Mutational analysis of a nanobody modelled against a cyanobacterial chorismate mutase

The starting design is a 118-residue nanobody directed at chorismate mutase from Cyanophyceae. All structures and binding effects described here are inferred by computation, and none has been observed experimentally.

Target sequence: MVERVRAIRGATTAAANTPQSIAEAVTELLDHLLDRNPVEVDDVVNVIFSVTPDLNTIYPAQVARSRPGWDQVPLLDVQHMQVTGGLACCIRVLMQINTQRPRSQIHHVYLRGAKELRPDLETQSLHYSSVEARNLTS

Starting nanobody sequence: QVQLQESGGGLVQAGGSLRLSCAASGYTDSIYWMGWYRQAPGKEREFVAAIYRKGKIEYADSVKGRFTISRDNAKNTVYLQMNSLKPEDTAVYYCAALDFGSDFREYWGQGTQVTVSS

Computed backbone of the complex, before any changes:
Amino acid sequence: MVERVRAIRGATTAAANTPQSIAEAVTELLDHLLDRNPVEVDDVVNVIFSVTPDLNTIYPAQVARSRPGWDQVPLLDVQHMQVTGGLACCIRVLMQINTQRPRSQIHHVYLRGAKELRPDLETQSLHYSSVEARNLTS
Amino acid sequence: QVQLQESGGGLVQAGGSLRLSCAASGYTDSIYWMGWYRQAPGKEREFVAAIYRKGKIEYADSVKGRFTISRDNAKNTVYLQMNSLKPEDTAVYYCAALDFGSDFREYWGQGTQVTVSS
């Protein structure tokens, strides 16, 4: 298999705008991303977080840098644009990795309230038909 | 606040073993992971091993199969069993912990020297 750069998307919500709540949400999101997409830290090219404006008490990159072995991973935080009716307290992530896995084996992760961004990924099924619903995909 | 104290370093011949200990004291209820980093002279500090609150364990590739991390929750102590030691393992070993408390903080021990002679 040929090694390629692949991107993994994810999102979650924080329970509150506090350092502890944001750290818990970011950590949970990264744990699930890495569990679903096993990769050595040295093969993580970068991680980009975006947060909605209502989350401003700690940097998601600070949380990610504090993971064991992640002190050298390139990290960036960006402000997510404010969209009327958009999901509140939302943390989104884009992670780029070097891997030999094909795109079909890359697993995107949507947790907590962010599951409404991809209802087509729900394991319980009324949302299979909602793939056609616009504004619910990330 | 959390205080970390390492012990168990020393001099050992290549192929030998050492066991490091790291005892945590203070407000330890919100520690999310504890683990080990090491730093050889003139090199950057590098990750060695970590154990998470819920039991997940991670190792650096360079130590997999040779080092084992474990934990005694009653003593708030983490251990690093280092087997099949190589001269390349010579470094100061630091205990580290991530606390998810109100100010989200990393804590570091003072370090313990491990020297592996050929």
């Amino acid at each position: 298999m040929v090694e390629r750069v692949r991107a993994i998307r994810g999102a979650t919500t924080a329970a509150a705008n506090t350092p502890q709540s944001i750290a818990e949400a970011v950590t949970e999101l990264l744990d699930h991303l890495l569990d679903r997409n096993p990769v050595e830290v040295d093969d993580v090219v970068n991680v980009i977080f975006s947060v909605t404006p209502d989350l401003n008490t700690i940097y998601p990159a600070q949380v990610a840098r504090s993971r064991p072995g992640w002190d050298q991973v390139p990290l960036l935080d960006v402000q997510h644009m404010q969209v009327t009716g958009g999901l509140a307290c939302c943390i989104r992530v884009l992670m780029q990795i070097n891997t030999q896995r094909p795109r079909s084996q890359i697993h995107h992760v949507y947790l907590r309230g962010a599951k409404e961004l991809r209802p087509d990924l729900e394991t319980q099924s009324l949302h299979y038909s909602s793939v056609e619903a616009r504004n619910l995909t990330s | 606040q959390v205080q970390l104290q390492e012990s168990g370093g020393g001099l050992v011949q290549a192929g030998g073993s050492l066991r490091l200990s790291c005892a945590a004291s203070g407000y330890t209820d919100s520690i999310y992971w504890m683990g080990w980093y090491r730093q050889a002279p003139g090199k950057e500090r590098e990750f060695v091993a970590a154990i998470y609150r819920k039991g997940k364990i991670e190792y650096a590739d360079s130590v997999k199969g040779r080092f084992t991390i474990s934990r005694d929750n009653a003593k708030n102590t983490v251990y690093l069993q280092m087997n099949s030691l190589k001269p390349e393992d010579t470094a100061v070993y630091y205990c580290a912990a991530l606390d998810f408390g109100s100010d989200f903080r990393e804590y570091w021990g003072q370090g313990t020297q491990v020297t592996v002679s050929s």

Residues are numbered sequentially along each chain, without an antibody numbering scheme. The nanobody lies across helical surface and an adjoining loop of the target. On the helices, binder Tyr32 in CDR1 and Phe100 in CDR3 meet the stretch from target Ala23 to Asp31, while binder Phe104 rests among target Ala23, Ile58, Gln62, Val63 and Ser66. The target's Pro68 is surrounded by binder Trp33, Phe47, Ala50 and Tyr52. The framework adds hydrogen bonds from Tyr37 to the backbone of target Gly69 and from Glu44 to target Gln72, and a salt bridge from Lys64 to target Glu40. Each mutant is made from the best design so far and compared with it; all mutations are in the binder.

Mutant 1 combines Y32F, E58I and F100Y. Tyr32 packs on target Thr27 and hydrogen-bonds to Asp31, Glu58 in CDR2 grazes target Pro68, and Phe100 covers target Ala23, Glu24 and Thr27. The combination is predicted to impair binding, and no reliable pose emerges. Removing the hydroxyl that can bond to target Asp31 may contribute, as may adding one at position 100.

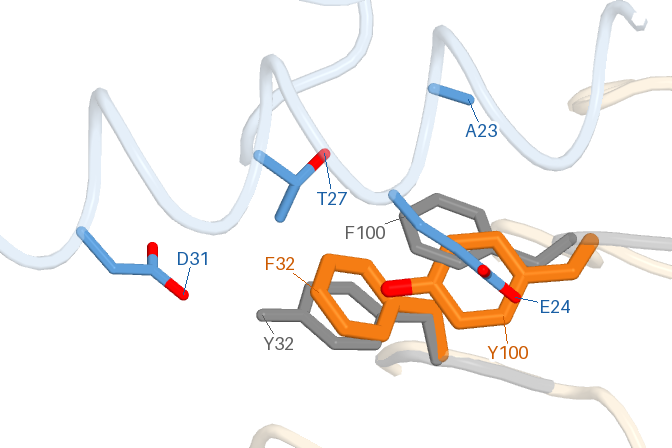
F100Y and Y32F near target Ala23, Glu24, Thr27 and Asp31, with old side chains gray, new ones orange and target residues blue. Throughout, dashed lines are the polar contacts of just the one model drawn; the text follows the consensus of the predictions, so the two can differ.

Mutant 2 carries Y32D, Y52F and E106Q. Tyr32 contacts target Thr27 and Asp31, Tyr52 in CDR2 lies on target Pro68, and Glu106 in CDR3 hydrogen-bonds to target Ser66. Predicted affinity decreases sharply. The complex cannot be modelled with confidence, but a carboxylate replacing the ring beside target Asp31 would plausibly be repelled.

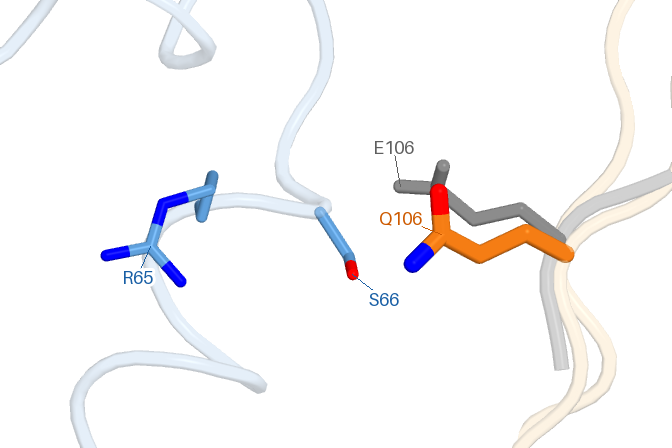
E106Q beside target Arg65 and Ser66.

Mutant 3 alters CDR3 through L98Q, F100L and F104L. Leu98 rests on target Ser66, and the two phenylalanines cover the helical surface on either side of target Ala23. These mutations are predicted to be severely damaging and leave the placement uncertain. Shrinking both rings while making position 98 polar may remove too much nonpolar contact at once.

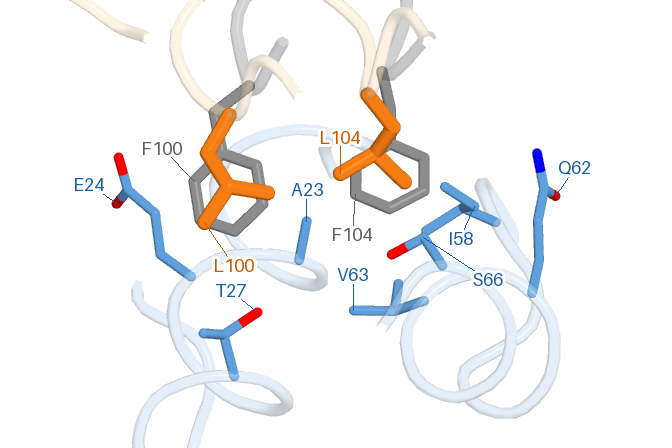
F104L and F100L with target Ala23, Glu24, Thr27, Ile58, Gln62, Val63 and Ser66.

Mutant 4 introduces W33V, A50W and L98Q. Trp33 hydrogen-bonds to the backbone of target Ser66 and, with Ala50, packs on target Pro68; Leu98 also touches target Ser66. A large loss of affinity is predicted, without a dependable pose. Valine cannot donate the indole's hydrogen bond, and tryptophan at position 50 may crowd the proline.

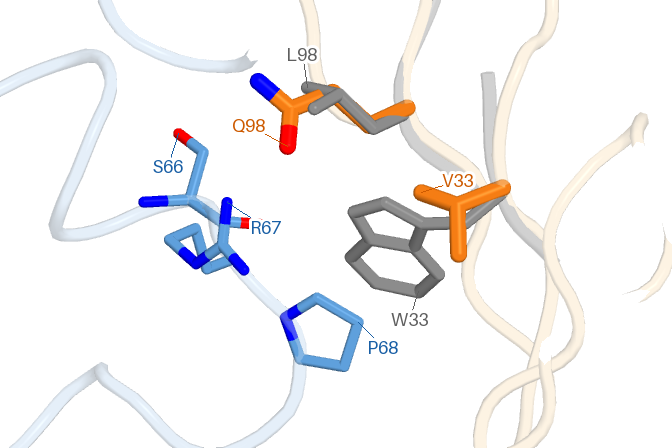
W33V and L98Q near target Ser66, Arg67 and Pro68.

Mutant 5 comprises Y32R, I57T and L98N. Tyr32 meets target Thr27 and Asp31, Leu98 meets target Ser66, and Ile57 in CDR2 has no persistent contact. The set is predicted to impair binding greatly. No trustworthy pose is obtained, so although arginine could in principle pair with target Asp31, nothing suggests that it makes up for the tyrosine.

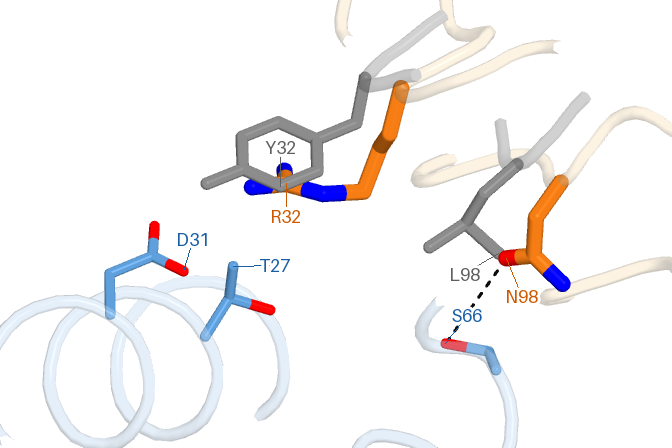
Y32R and L98N with target Thr27, Asp31 and Ser66.

Mutant 6 makes the CDR3 mutations F100L, S102K and E106K. Phe100 spans target Ala23, Glu24 and Thr27, Ser102 brushes target Pro19, and Glu106 bonds to target Ser66. Predicted affinity increases substantially, and this becomes the best design so far. Leu100 retains contact with target Thr27, and Lys102 just reaches target Gln20. Lys106 packs on target Ser66 and forms a salt bridge with Asp71, which also gains a hydrogen bond from binder Tyr37. Reversing a charge near this target aspartate is a plausible source of the gain, though the three mutations are not separated.

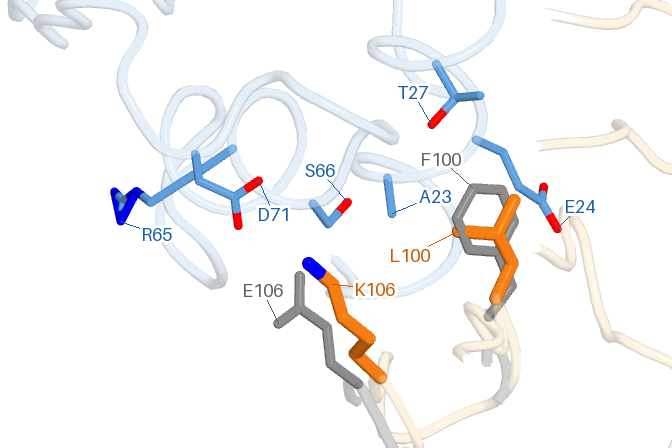
F100L and E106K with target Ala23, Glu24, Thr27, Arg65, Ser66 and Asp71.

Mutant 7 applies Y32M, L98S and L100Y. Tyr32 and Leu100 both pack on target Thr27, the tyrosine also bonding to target Asp31, and Leu98 lies on target Ser66. The result is predicted to be highly damaging. Met32 and Ser98 only graze target Ser66, and Tyr100 finds no stable partner. New hydrogen bonds from CDR3 to target Gln62 and Arg65 apparently cannot offset the uncovering of Thr27.

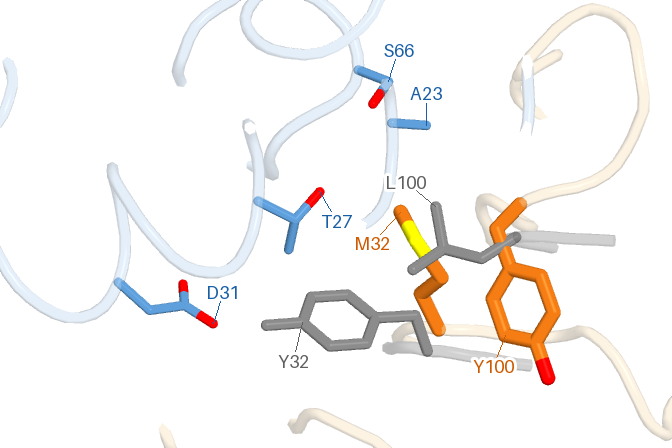
Y32M and L100Y near target Ala23, Thr27, Asp31 and Ser66.

Mutant 8 contains Y32L, L100K and F104N, replacing both residues on target Thr27 and the ring that lies between target Ala23 and Val63. Predicted affinity decreases. Neither Leu32 nor Lys100 holds a contact, and Asn104 scarcely reaches target Val63 and Ser66. A small polar amide is probably a poor substitute for phenylalanine on this partly nonpolar patch.

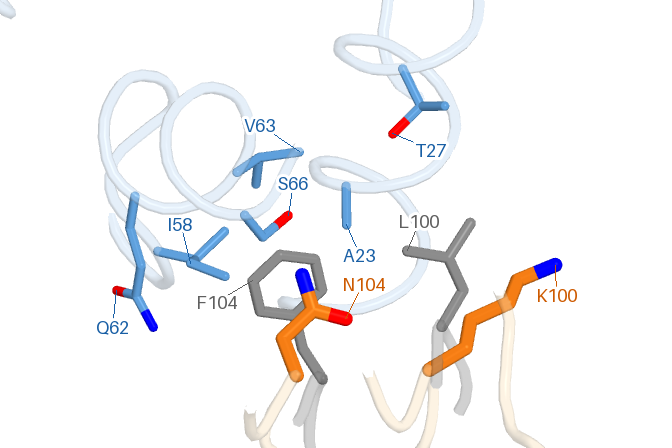
F104N and L100K with target Ala23, Thr27, Ile58, Gln62, Val63 and Ser66.

Mutant 9 introduces L98N, D99T and D103E in CDR3. Leu98 packs on target Ser66, whereas neither aspartate has a lasting contact. The mutations are predicted to improve binding and are carried forward in the new best design so far. Asn98 barely meets target Ser66, Thr99 makes no steady contact, and Glu103 brushes target Gln20. Binder Leu100 now extends over target Ala23 and Glu24, while Lys106 loses its packing on target Ser66 and its salt bridge. The benefit may therefore be indirect, with the loop settling better against the helix.

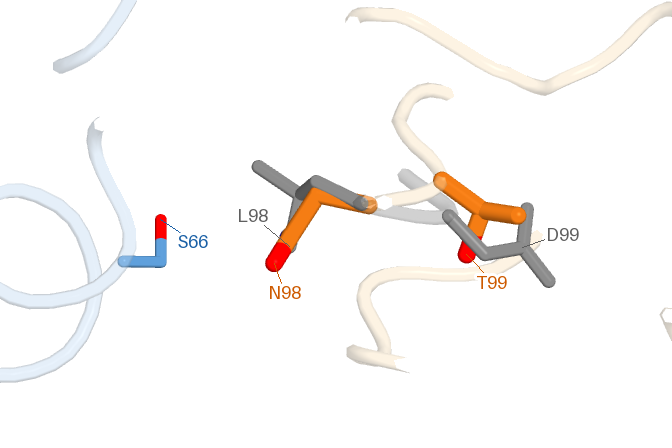
L98N and D99T near target Ser66.

Mutant 10 combines S30G and M34T in CDR1 with R105G in CDR3; none of the original residues consistently touches the target. This mutant is predicted to impair binding severely. The replacements make no contacts either, but binder Leu100 withdraws from target Ala23 and Glu24, even as Lys106 regains its bridge to target Asp71. Position 34 usually points into a nanobody's core, so threonine may weaken support for the loops.

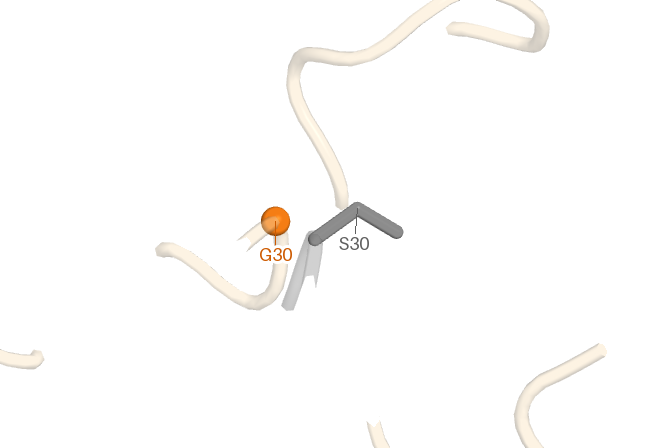
S30G, with no target residue close enough to be drawn.

Mutant 11 pairs T28I in CDR1 with S30G and R105G, again at positions without steady target contact. The changes are predicted to be tolerated, with no clear gain, and are not retained. Binder Asn98 acquires a hydrogen bond to target Ser66 and Trp33 packs on target Arg67, while Leu100 leaves target Glu24. Since both glycines also occur in mutant 10, M34T is the likeliest cause of that earlier loss.

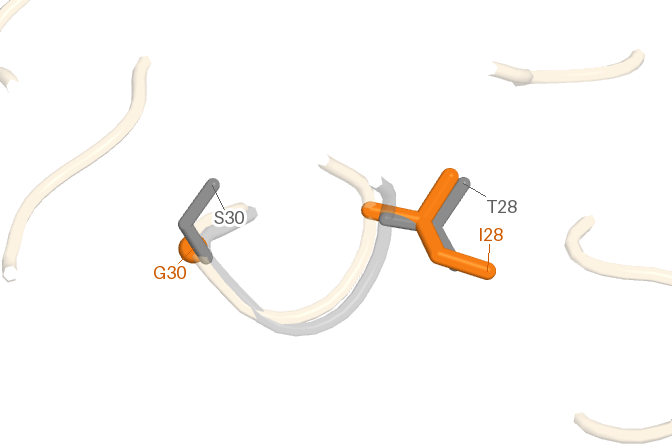
T28I and S30G, with no target residue near enough to appear.

Mutant 12 carries I57L and the reversions N98L and K106E. Ile57 has no regular partner, Asn98 grazes target Ser66, and Lys106 grazes target Arg65 and Ser66. Predicted affinity is essentially unchanged, so the best design so far stands. Leu98 packs on target Ser66 again, and Glu106 touches it only lightly. Unless the effects cancel, neither Asn98 nor a positive charge at position 106 is essential in this background.

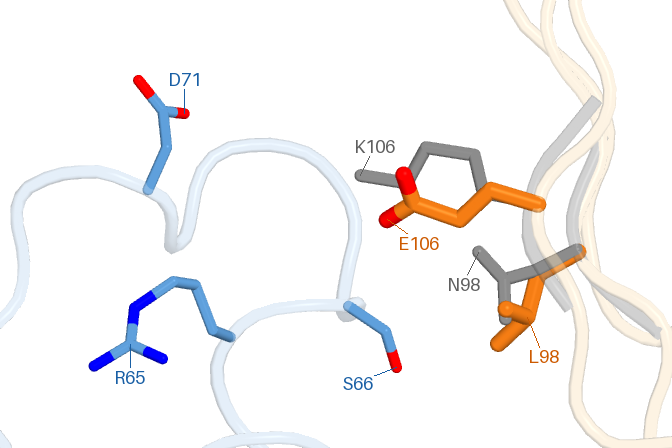
N98L and K106E with target Arg65, Ser66 and Asp71.

Mutant 13 consists of L100D, G101Y and F104H. Leu100 covers target Ala23, Glu24 and Thr27, Gly101 skims target Gln20 and Glu24, and Phe104 packs on target Ala23, Ile58, Val63 and Ser66. Predicted affinity decreases markedly. The binder shifts: Asp100 has no stable contact, His104 turns to target Arg65, and Tyr32 leaves target Thr27. Tyr101 packs on target Pro19, Gln20, Ala23 and Ile58 and makes hydrogen bonds, but these seemingly do not replace the lost nonpolar anchors.

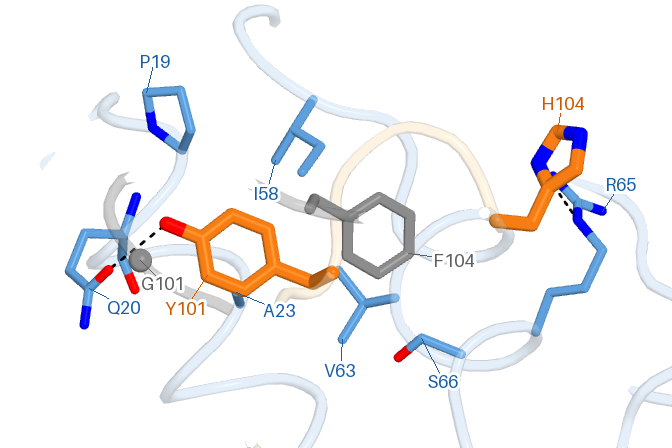
F104H and G101Y with target Pro19, Gln20, Ala23, Ile58, Val63, Arg65 and Ser66.

Mutant 14 makes Y32F, L100F and K106I. Tyr32 sits on target Thr27, Leu100 on target Ala23, Glu24 and Thr27, and Lys106 at the fringe of target Arg65 and Ser66. Together they are predicted to impair binding. Phe32 takes over the leucine's patch, Phe100 moves to target Pro19, Gln20 and Ala23, and Ile106 packs on target Ser66. Binder Lys56 gains a salt bridge to target Asp31, while Lys64 loses its own to target Glu40. The added packing may come at the expense of the overall fit.

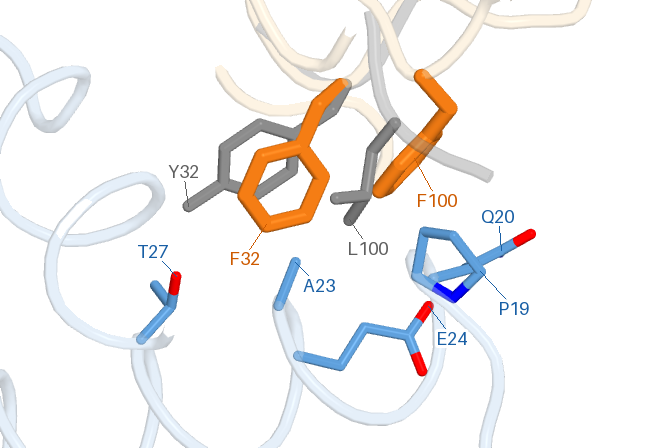
L100F and Y32F with target Pro19, Gln20, Ala23, Glu24 and Thr27.

Mutant 15 brings together Y32S, N98D and F104R. Tyr32 contacts target Thr27, Asn98 lightly touches target Ser66, and Phe104 occupies the patch around target Ile58 and Val63. The mutations are predicted to be very damaging, and no credible pose is found. Both rings are lost, and arginine would probably place a charge on nonpolar surface near target Arg65 and Arg67.

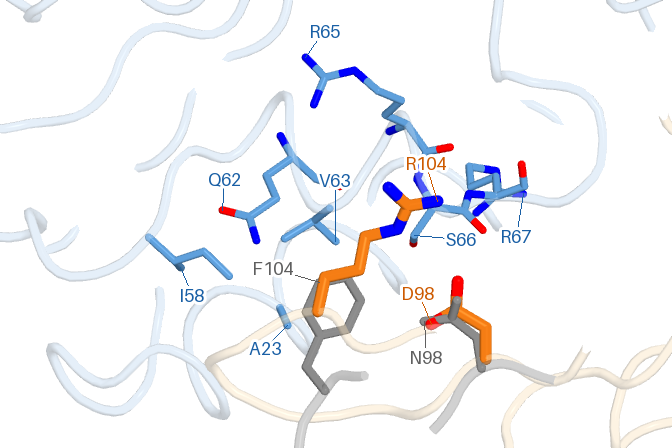
F104R and N98D with target Ala23, Ile58, Gln62, Val63, Arg65, Ser66 and Arg67.

Mutant 16 introduces N98T, G101T and K106F. The original residues make only glancing contacts, Gly101 with target Gln20 and Glu24 and the others around target Ser66. A steep fall in affinity is predicted, and the pose is unresolved. Such slight contacts do not explain the loss, although CDR3 may need the flexibility or small size of glycine at position 101.

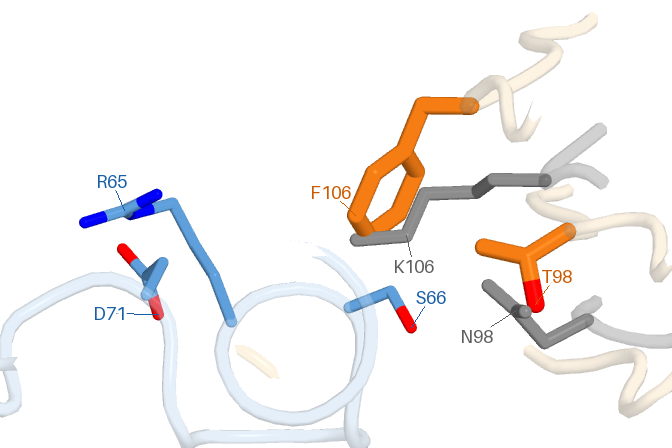
K106F and N98T near target Arg65, Ser66 and Asp71.

Mutant 17 combines Y32F, Y52R and G101E. Tyr32 packs on target Thr27, Tyr52 lies on target Pro68 and hydrogen-bonds to Arg67, and Gly101 skims target Gln20 and Glu24. The set is predicted to impair binding strongly. In a shifted pose, Phe32 hardly touches target Thr27, and the Glu101 backbone bonds to target Gln20. Arg52 leaves the proline for target Thr27 and a salt bridge with Asp31, but lies close to the like charge of Arg67. New ion pairs appear not to compensate for disturbing the original seating.

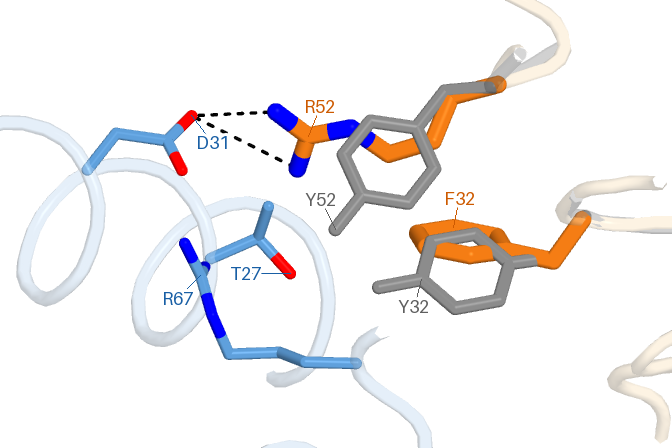
Y52R and Y32F with target Thr27, Asp31 and Arg67.

The best design overall is mutant 9, which differs from the start by L98N, D99T, F100L, S102K, D103E and E106K, all in CDR3. It is predicted to bind far better than the starting nanobody, and its interface is modelled with confidence.

Final sequence: QVQLQESGGGLVQAGGSLRLSCAASGYTDSIYWMGWYRQAPGKEREFVAAIYRKGKIEYADSVKGRFTISRDNAKNTVYLQMNSLKPEDTAVYYCAANTLGKEFRKYWGQGTQVTVSS

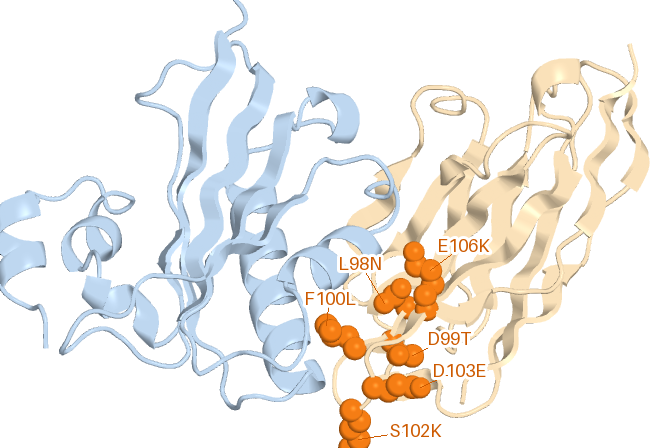
The final complex, with the target pale blue, the binder pale orange and side chains that differ from the start as orange spheres.

The predictions favor a binder that covers the target's helical surface with nonpolar and aromatic side chains: Phe104 on target Ala23, Ile58, Val63 and Ser66, Leu100 on target Ala23, Glu24 and Thr27, and Tyr32 on target Thr27. Every mutant replacing Tyr32 or Phe104 is predicted to bind less well, although each carries other mutations too. At the target's loop, they favor enclosing Pro68 with binder Trp33, Phe47, small Ala50 and Tyr52. Hydrogen bonds from Trp33, Tyr52 and Tyr37 to target Ser66, Arg67 and Gly69, respectively, support this packing, and binder Lys64 pairs with target Glu40.

Binder positions 98 and 106 appear more permissive, accepting leucine or asparagine and glutamate or lysine in suitable backgrounds. The predictions argue against charged or small polar residues at binder positions 32, 100 and 104, against replacing Gly101 or Met34, and against trading established packing for additional salt bridges.